The starting design was a 66-residue minibinder that lay along an exposed strand of a bacterial single-stranded DNA-binding protein. The structures and effects on binding described here may be reasonable, but all were computed and none was measured.

Target sequence: MLNKAMLIGRLGAAPEIRYTQSGIPVATFQIATNERWTNKDGGKEERTEWHRIVVWNQLAEICEKHLNKGKLVYIEGPIRTREYQDKEGNTKRITEVVARNMQMLDRAGDGRKEEVPPPAEDDIPF

Starting binder sequence: GEEILSEEEIEELVKEKYKEMEENGSNQVVIELESGGNLIARVIEAENKKELREKIEEFVEELRRR

The two are predicted to dock like this:
Amino acid sequence: MLNKAMLIGRLGAAPEIRYTQSGIPVATFQIATNERWTNKDGGKEERTEWHRIVVWNQLAEICEKHLNKGKLVYIEGPIRTREYQDKEGNTKRITEVVARNMQMLDRAGDGRKEEVPPPAEDDIPF
Amino acid sequence: GEEILSEEEIEELVKEKYKEMEENGSNQVVIELESGGNLIARVIEAENKKELREKIEEFVEELRRR
Repeated sequence: MLNKAMLIGRLGAAPEIRYTQSGIPVATFQIATNERWTNKDGGKEERTEWHRIVVWNQLAEICEKHLNKGKLVYIEGPIRTREYQDKEGNTKRITEVVARNMQMLDRAGDGRKEEVPPPAEDDIPF
Repeated sequence: GEEILSEEEIEELVKEKYKEMEENGSNQVVIELESGGNLIARVIEAENKKELREKIEEFVEELRRR
């Protein structure tokens, strides 16, 4: 069986790093991917999809150290869906990619694209 | 292709990372390499030093082919 997502996108903001009660680092960030096409009427369409990336242990610290808003990255890892309760006690689901492979794709001197801020998220533990 | 690491550098990396795995009691380690000025960081899982070396060599060879 296989569970692997492969994404190339730009960070909407610098990673946030946190530590579990046992001291394990976890970093989170979102990356945007864009799709553009021409519809049947000849009009141009664009869709932006945001992906929540979770990174554990030493890789979390590497991401926090080297990644910032606007960086172009390749992210690879399994998709996970988990539940949490929001401030009002409602059960919510969040889909994440747990990164196992990260590759920076920008070169020195590469122009930075303007970004749209990522969607706001509810309070999520950790 | 780009060289990435020499055979001597690969041997040193394997020794360093395997020692780290032993000290942490873990079968996983993060390998950082640079290719074309870009950082690549990958979680590699290995049960022994031979397997770790093989996976690091494969990773290096993958980057050389780019």

The binder's second strand paired with the target's strand, with L39, A41 and V43 making backbone hydrogen bonds to target M104, M102 and R100, respectively. Binder N38 rested on M104 and hydrogen-bonded to its backbone, while I40 lay against target Q103 and R42 against target N101. The binder's last residue, R66, hydrogen-bonded to Q103. Beside the paired strands, a target helix presented Q58, L59, I62 and H66 to binder V30, E32, L39 and A41. Every mutation was made in the binder, and each mutant was compared with its parent, the best design up to that point.

The first mutant, Q28E/I31V/N38L, was predicted to bind much more weakly. No reliable pose emerged, so its contacts could not be read. In the parent, only N38 of these residues had steadily touched the target, and leucine cannot make its side-chain hydrogen bond. Shortening I31 might also have disturbed the binder's own packing, but the effects could not be separated.

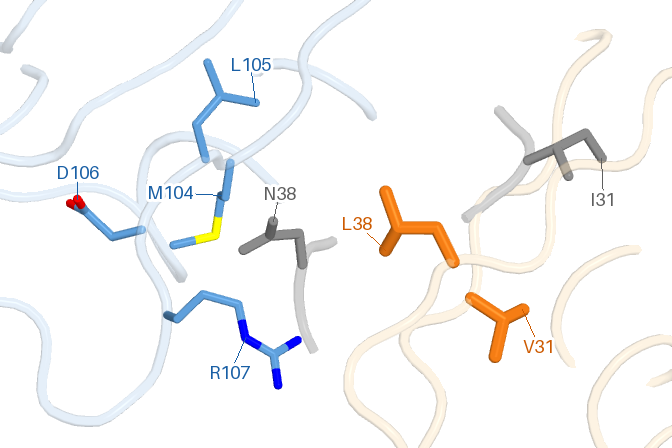
N38L and I31V, laid onto the parent's pose near target M104 to R107, with old side chains in gray, new ones in orange and target residues in blue. Throughout, dashed lines are the polar contacts of just the one model drawn; the discussion ignores those that don't recur across predictions.

E20S/G37P/V43Y also gave much weaker predicted binding. The tyrosine kept the backbone pairing with target R100, reached L59 and hydrogen-bonded to the backbone of W56. P37 met target R107 and A108, binder Q28 gained a hydrogen bond to R100, and position 20 still only grazed Q58. These added contacts did not explain the loss, though a bulky ring on the paired strand or a rigid proline in the preceding loop may have introduced strain.

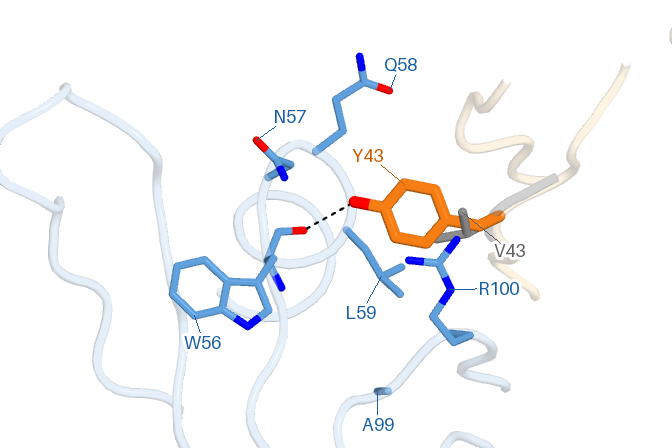
V43Y beside target W56, L59 and R100.

With V30A/G37A/A41F, predicted binding was about unchanged. The binder, however, adopted a different pose. A30 gave up the valine's contacts with target Q58, L59 and I62, and A37 only brushed L59 and R100. F41 lay on H66 and M104, without the alanine's contact with I62 or its backbone bond to M102. The ring may have been too large for the original arrangement.

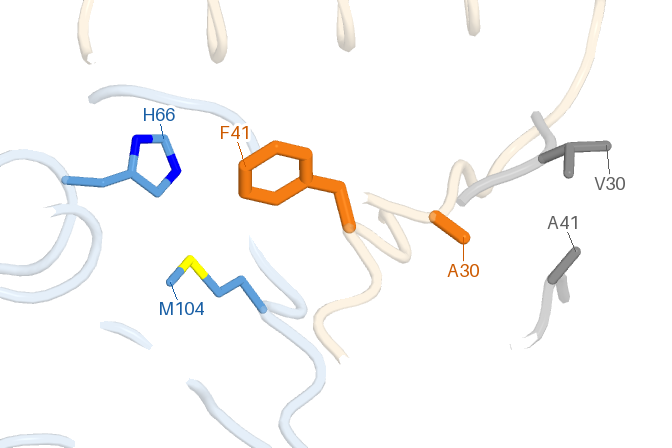
A41F and V30A, with the old binder laid onto the new pose and target H66 and M104 shown.

The I40L/V43A/R66M mutant was predicted to bind far more weakly. L40 still lay on target Q103, and M66 touched that residue without the arginine's hydrogen bond. A43 kept its backbone bond to R100 but no longer packed against it, and binder N38 lost its bond to M104. Valine and isoleucine favor strands, so replacing both may have loosened the binding edge.

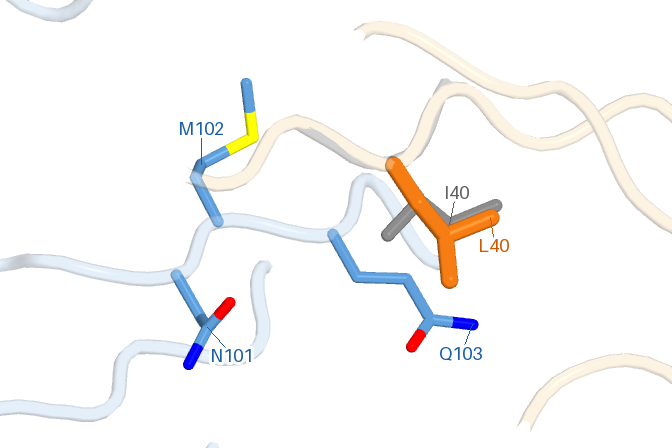
I40L opposite target N101, M102 and Q103.

Predicted binding weakened with V30A/G37N/N38R. The shorter A30 still reached target Q58 and L59 but not I62, and N37 scarcely touched A108. R38 left M104 to hydrogen-bond with Q103, while binder R66 lost its own bond to that residue. A new bond from binder E20 to Q58 and a contact between V43 and L59 apparently did not make up the difference.

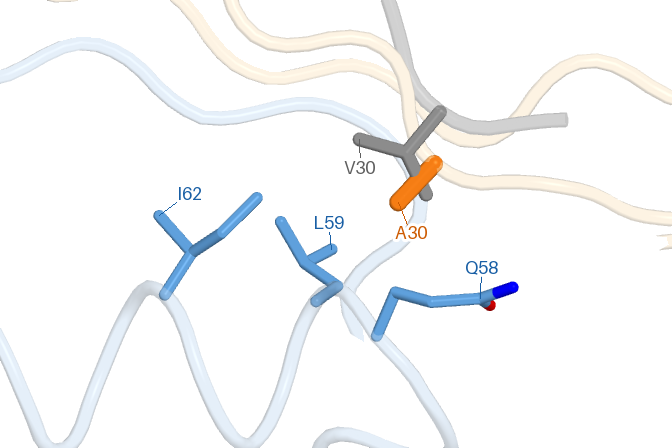
V30A facing target Q58, L59 and I62.

V30I/I40V/R66E was likewise predicted to bind more weakly than the parent. Although larger than valine, I30 touched only target Q58, losing L59 and I62. V40 stayed on Q103, whereas E66 hardly reached it. The loss of nonpolar contact with the helix and of the terminal hydrogen bond could each have contributed.

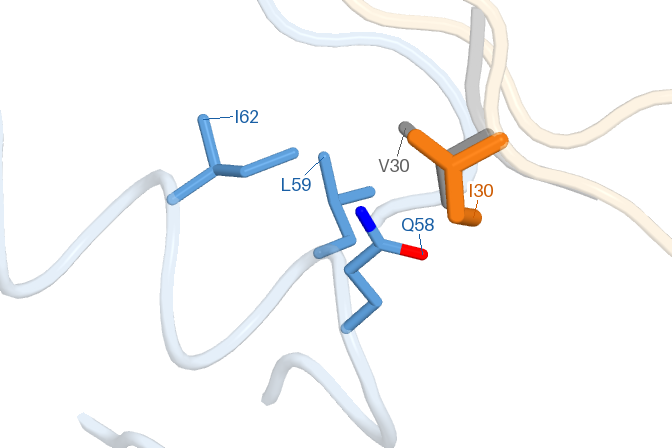
V30I alongside target Q58, L59 and I62.

L39F/I40A/R66M made no appreciable difference to predicted binding. The phenylalanine kept the leucine's contacts with target H66 and M104 and extended to I62 and M102. Both A40 and M66 touched Q103, but the terminal hydrogen bond was gone, and binder N38 came away from M104. Broader nonpolar contact may have offset these losses. The starting design thus remained the parent.

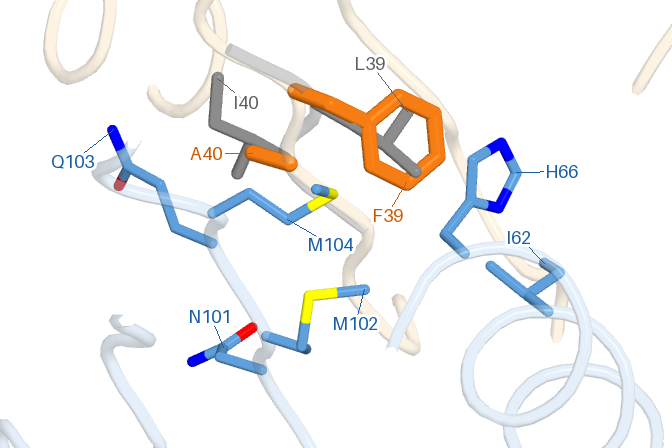
L39F and I40A against target I62, H66 and N101 to M104.

Much weaker binding was predicted for K17E/N38Q/L39K. The complex could not be placed with confidence. K17 had only skimmed target Q58, but N38 and L39 had both rested on M104. Lysine at 39 would put a charge where leucine had covered H66 and M104, a plausible cost, though one that was not tested alone.

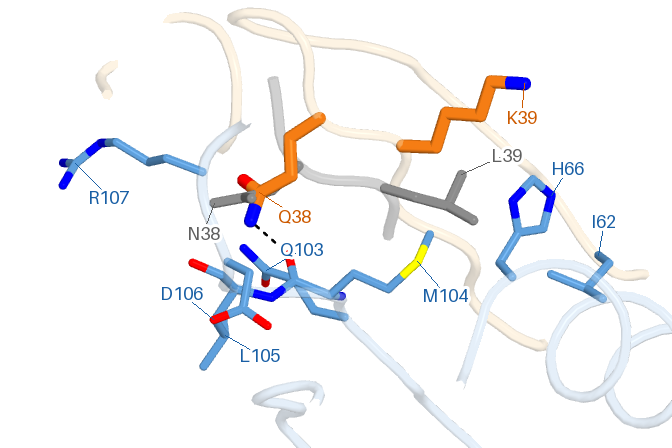
N38Q and L39K near target I62, H66 and Q103 to R107.

The R42L/V43Y/R66S mutant was also predicted to bind much more weakly. It too lacked a dependable pose. The replaced residues had contacted target N101, R100 and Q103, respectively, so the changes were spread along the paired strand. V43Y had now appeared in two poor mutants with different companions, which suggested that tyrosine did not suit this position.

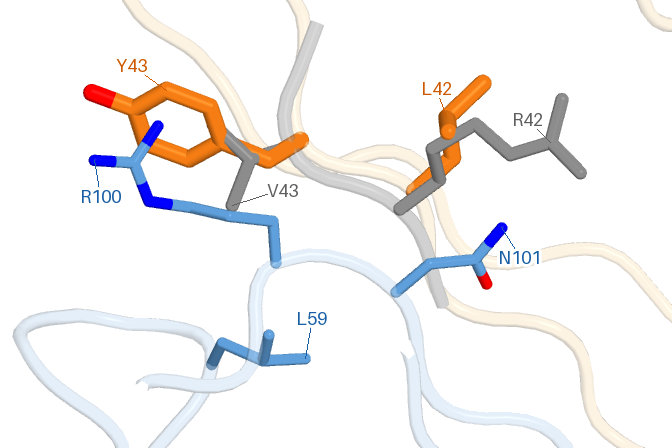
V43Y and R42L near target L59, R100 and N101.

E20R/Q28E/I40A was predicted to bind more tightly and became the new parent. Q28 had made no lasting contact, but E28 formed a salt bridge with target R100. A40 still touched Q103, R20 made no steady contact, and binder V43 now packed on L59, although N38 lost its bond to the M104 backbone. The charge pair offered the simplest explanation, but the smaller residue at 40 may also have let the strands settle together.

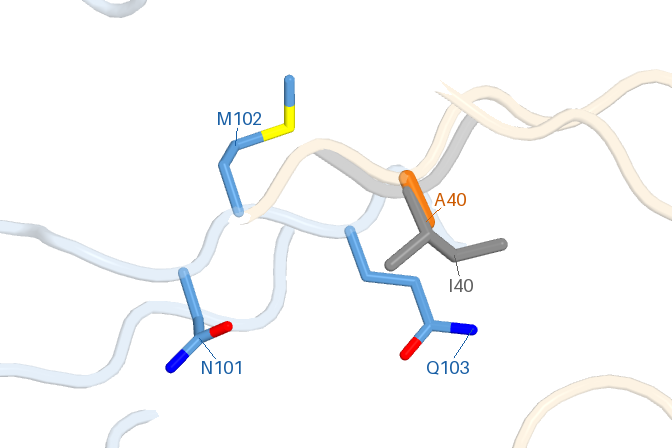
I40A across from target N101, M102 and Q103.

On this new parent, E28K/L39F/E45L sharply weakened predicted binding. K28 lost the salt bridge, and L45 lost the glutamate's marginal contact with target R100. F39 again spread over I62, H66, M102 and M104, while binder N38 left M104 and V43 left L59. Since L39F had been tolerated in an earlier combination, the likelier cause was the removal of negative charge, and addition of positive charge, near R100.

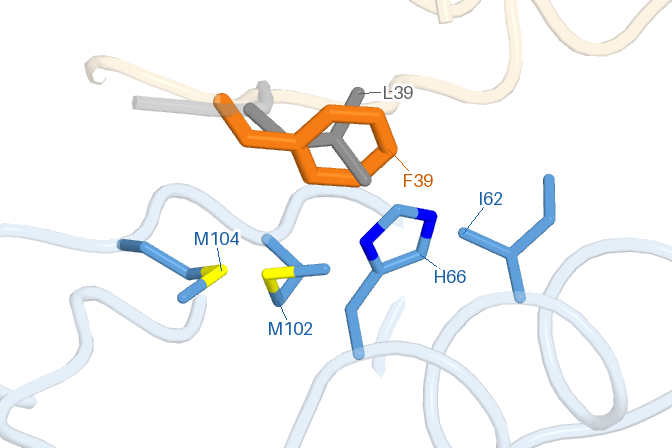
L39F amid target I62, H66, M102 and M104.

Tighter binding was predicted for N38L/E54R/R66Q, which took over as the parent. In the previous parent, N38 had rested on target M104 and L105 and hydrogen-bonded to the backbone of D106. Leucine gave up that bond but packed on all of these residues, plausibly suiting the nonpolar methionine and leucine better. Q66 restored a hydrogen bond to Q103 that R66 had by then lost, and position 54 touched the target in neither form. Because Q28E and N38L were now both accommodated, suspicion for the first mutant's result shifted toward I31V, although the backgrounds differed.

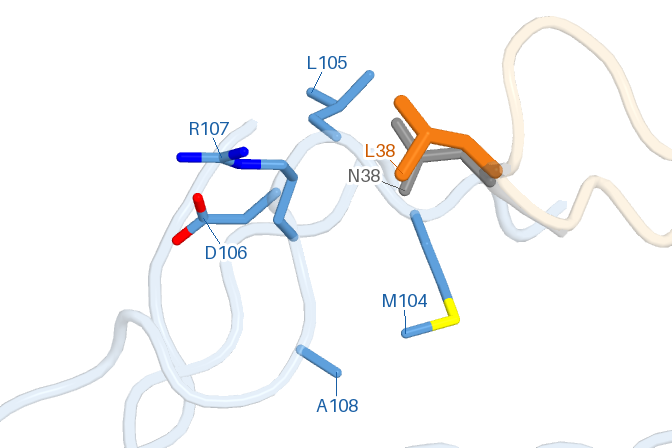
N38L along target M104 to A108.

The next mutant, V30N/E32V/L39I, was predicted to bind far more weakly. N30 and I39 kept their predecessors' partners, V32 added target Q58 to its contact with I62, and binder K17 hydrogen-bonded to Q58. However, binder L38 lost M104 and L105, and A41 shifted from I62 to L59. A polar amide against L59, or altered branching at 39, may have unsettled the fit.

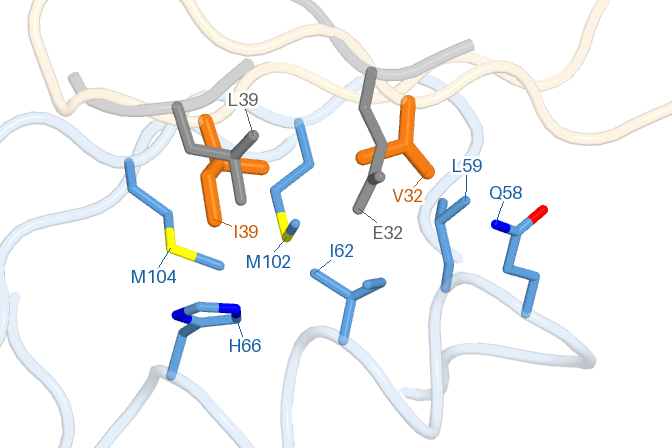
L39I and E32V by target Q58, L59, I62, H66, M102 and M104.

E32P/E34Y/S35A left predicted binding essentially where it was. Proline preserved the contact with target I62, implying that the glutamate's charge was dispensable. Y34 just brushed H66, and position 35 stayed clear of the target. Binder L38 gained H66 and lost L105, while L39 stopped packing on H66 and M104. The mutations were not kept.

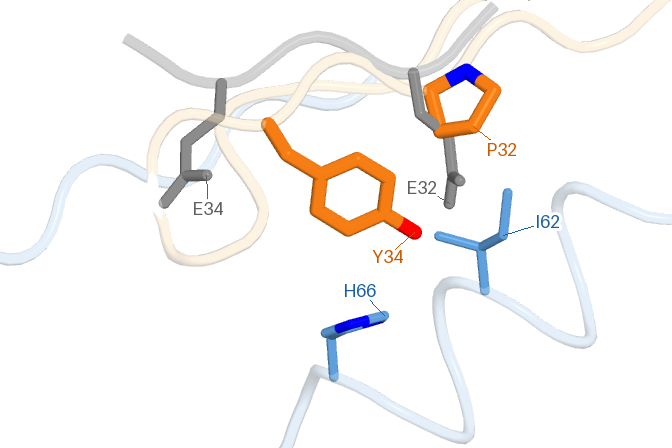
E32P and E34Y next to target I62 and H66.

A large drop in predicted binding accompanied L38N/V43L/L63Y. The restored asparagine only grazed target Q103 and M104, where leucine had covered M104 through D106. L43 stayed on R100 but lost L59, and position 63 remained at the fringe of Q103. The result was consistent with a benefit from both L38 and V43, without revealing which mattered more.

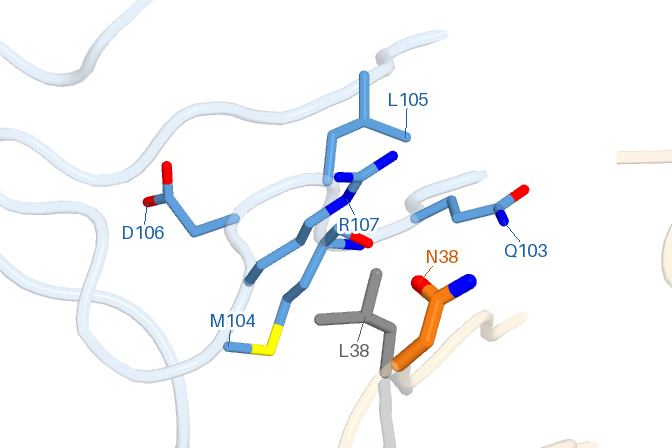
L38N beside target Q103 to R107.

E32R/A40I/A41V was predicted to bind much more weakly as well. R32 kept target I62 and added a hydrogen bond to H66, I40 remained on Q103, and V41 reached L59 as well as I62. Binder V30, meanwhile, lost L59. The larger residues at 40 and 41 may have crowded the interface, at a cost that the new contacts did not repay.

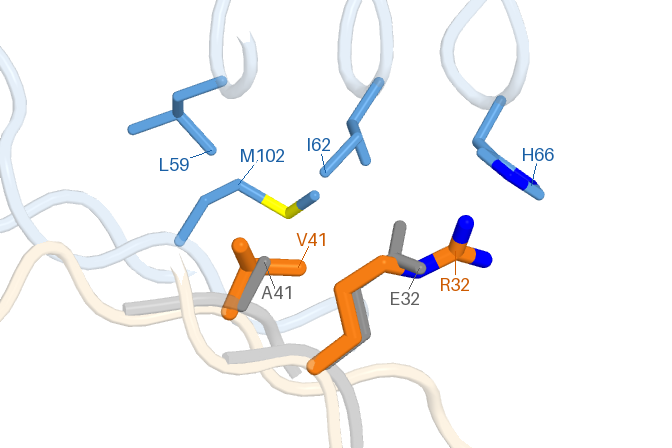
A41V and E32R facing target L59, I62, H66 and M102.

For V30A/E32P/E34Y, predicted binding was about equal to the parent's. A30 retained target Q58 and L59, P32 retained I62, and Y34, in place of a glutamate with no steady contact, packed on H66. Binder L38 traded L105 for I62, H66 and M102, while L39 again ceased packing on H66 and M104. Nonpolar contact seemed to have been redistributed without net gain, and the parent was retained.

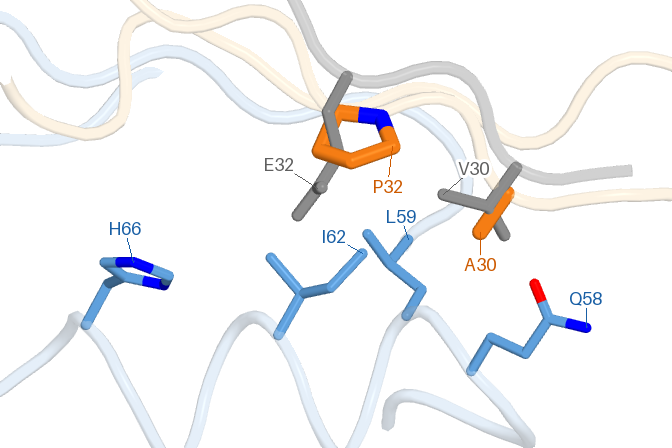
V30A and E32P against target Q58, L59, I62 and H66.

The best design was therefore the one carrying E20R, Q28E, N38L, I40A, E54R and R66Q. It was predicted to bind much more tightly than the starting design, and its interface was modelled with confidence.

Final binder sequence: GEEILSEEEIEELVKEKYKRMEENGSNEVVIELESGGLLAARVIEAENKKELRRKIEEFVEELRRQ

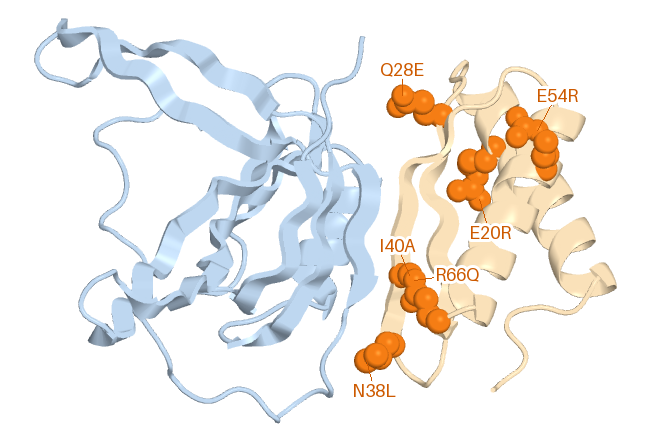
The whole final complex, with the target in pale blue, the binder in pale orange and side chains that differ from the start as orange spheres.

Taken together, the predictions favored a binder strand that paired through positions 39, 41 and 43 with target M104, M102 and R100. Along it, they favored leucine at 38 over M104 and L105, a nonpolar residue such as leucine at 39 against H66 and M104, and small residues at 40 and 41, against Q103 and I62. Valine at 43 fitted between L59 and R100, and every mutant that replaced it fared much worse. The favored polar partners were glutamate at 28 for target R100 and glutamine at 66 for Q103. Against the target helix, valine or sometimes alanine served at 30, and glutamate or proline at 32.

Because the mutations came in groups, these preferences remained inferences. With that caution, the predictions argued against positive charge at 28 or 39, a polar residue at 30, and added bulk at 40, 41 or 43, even where the larger side chain made new contacts.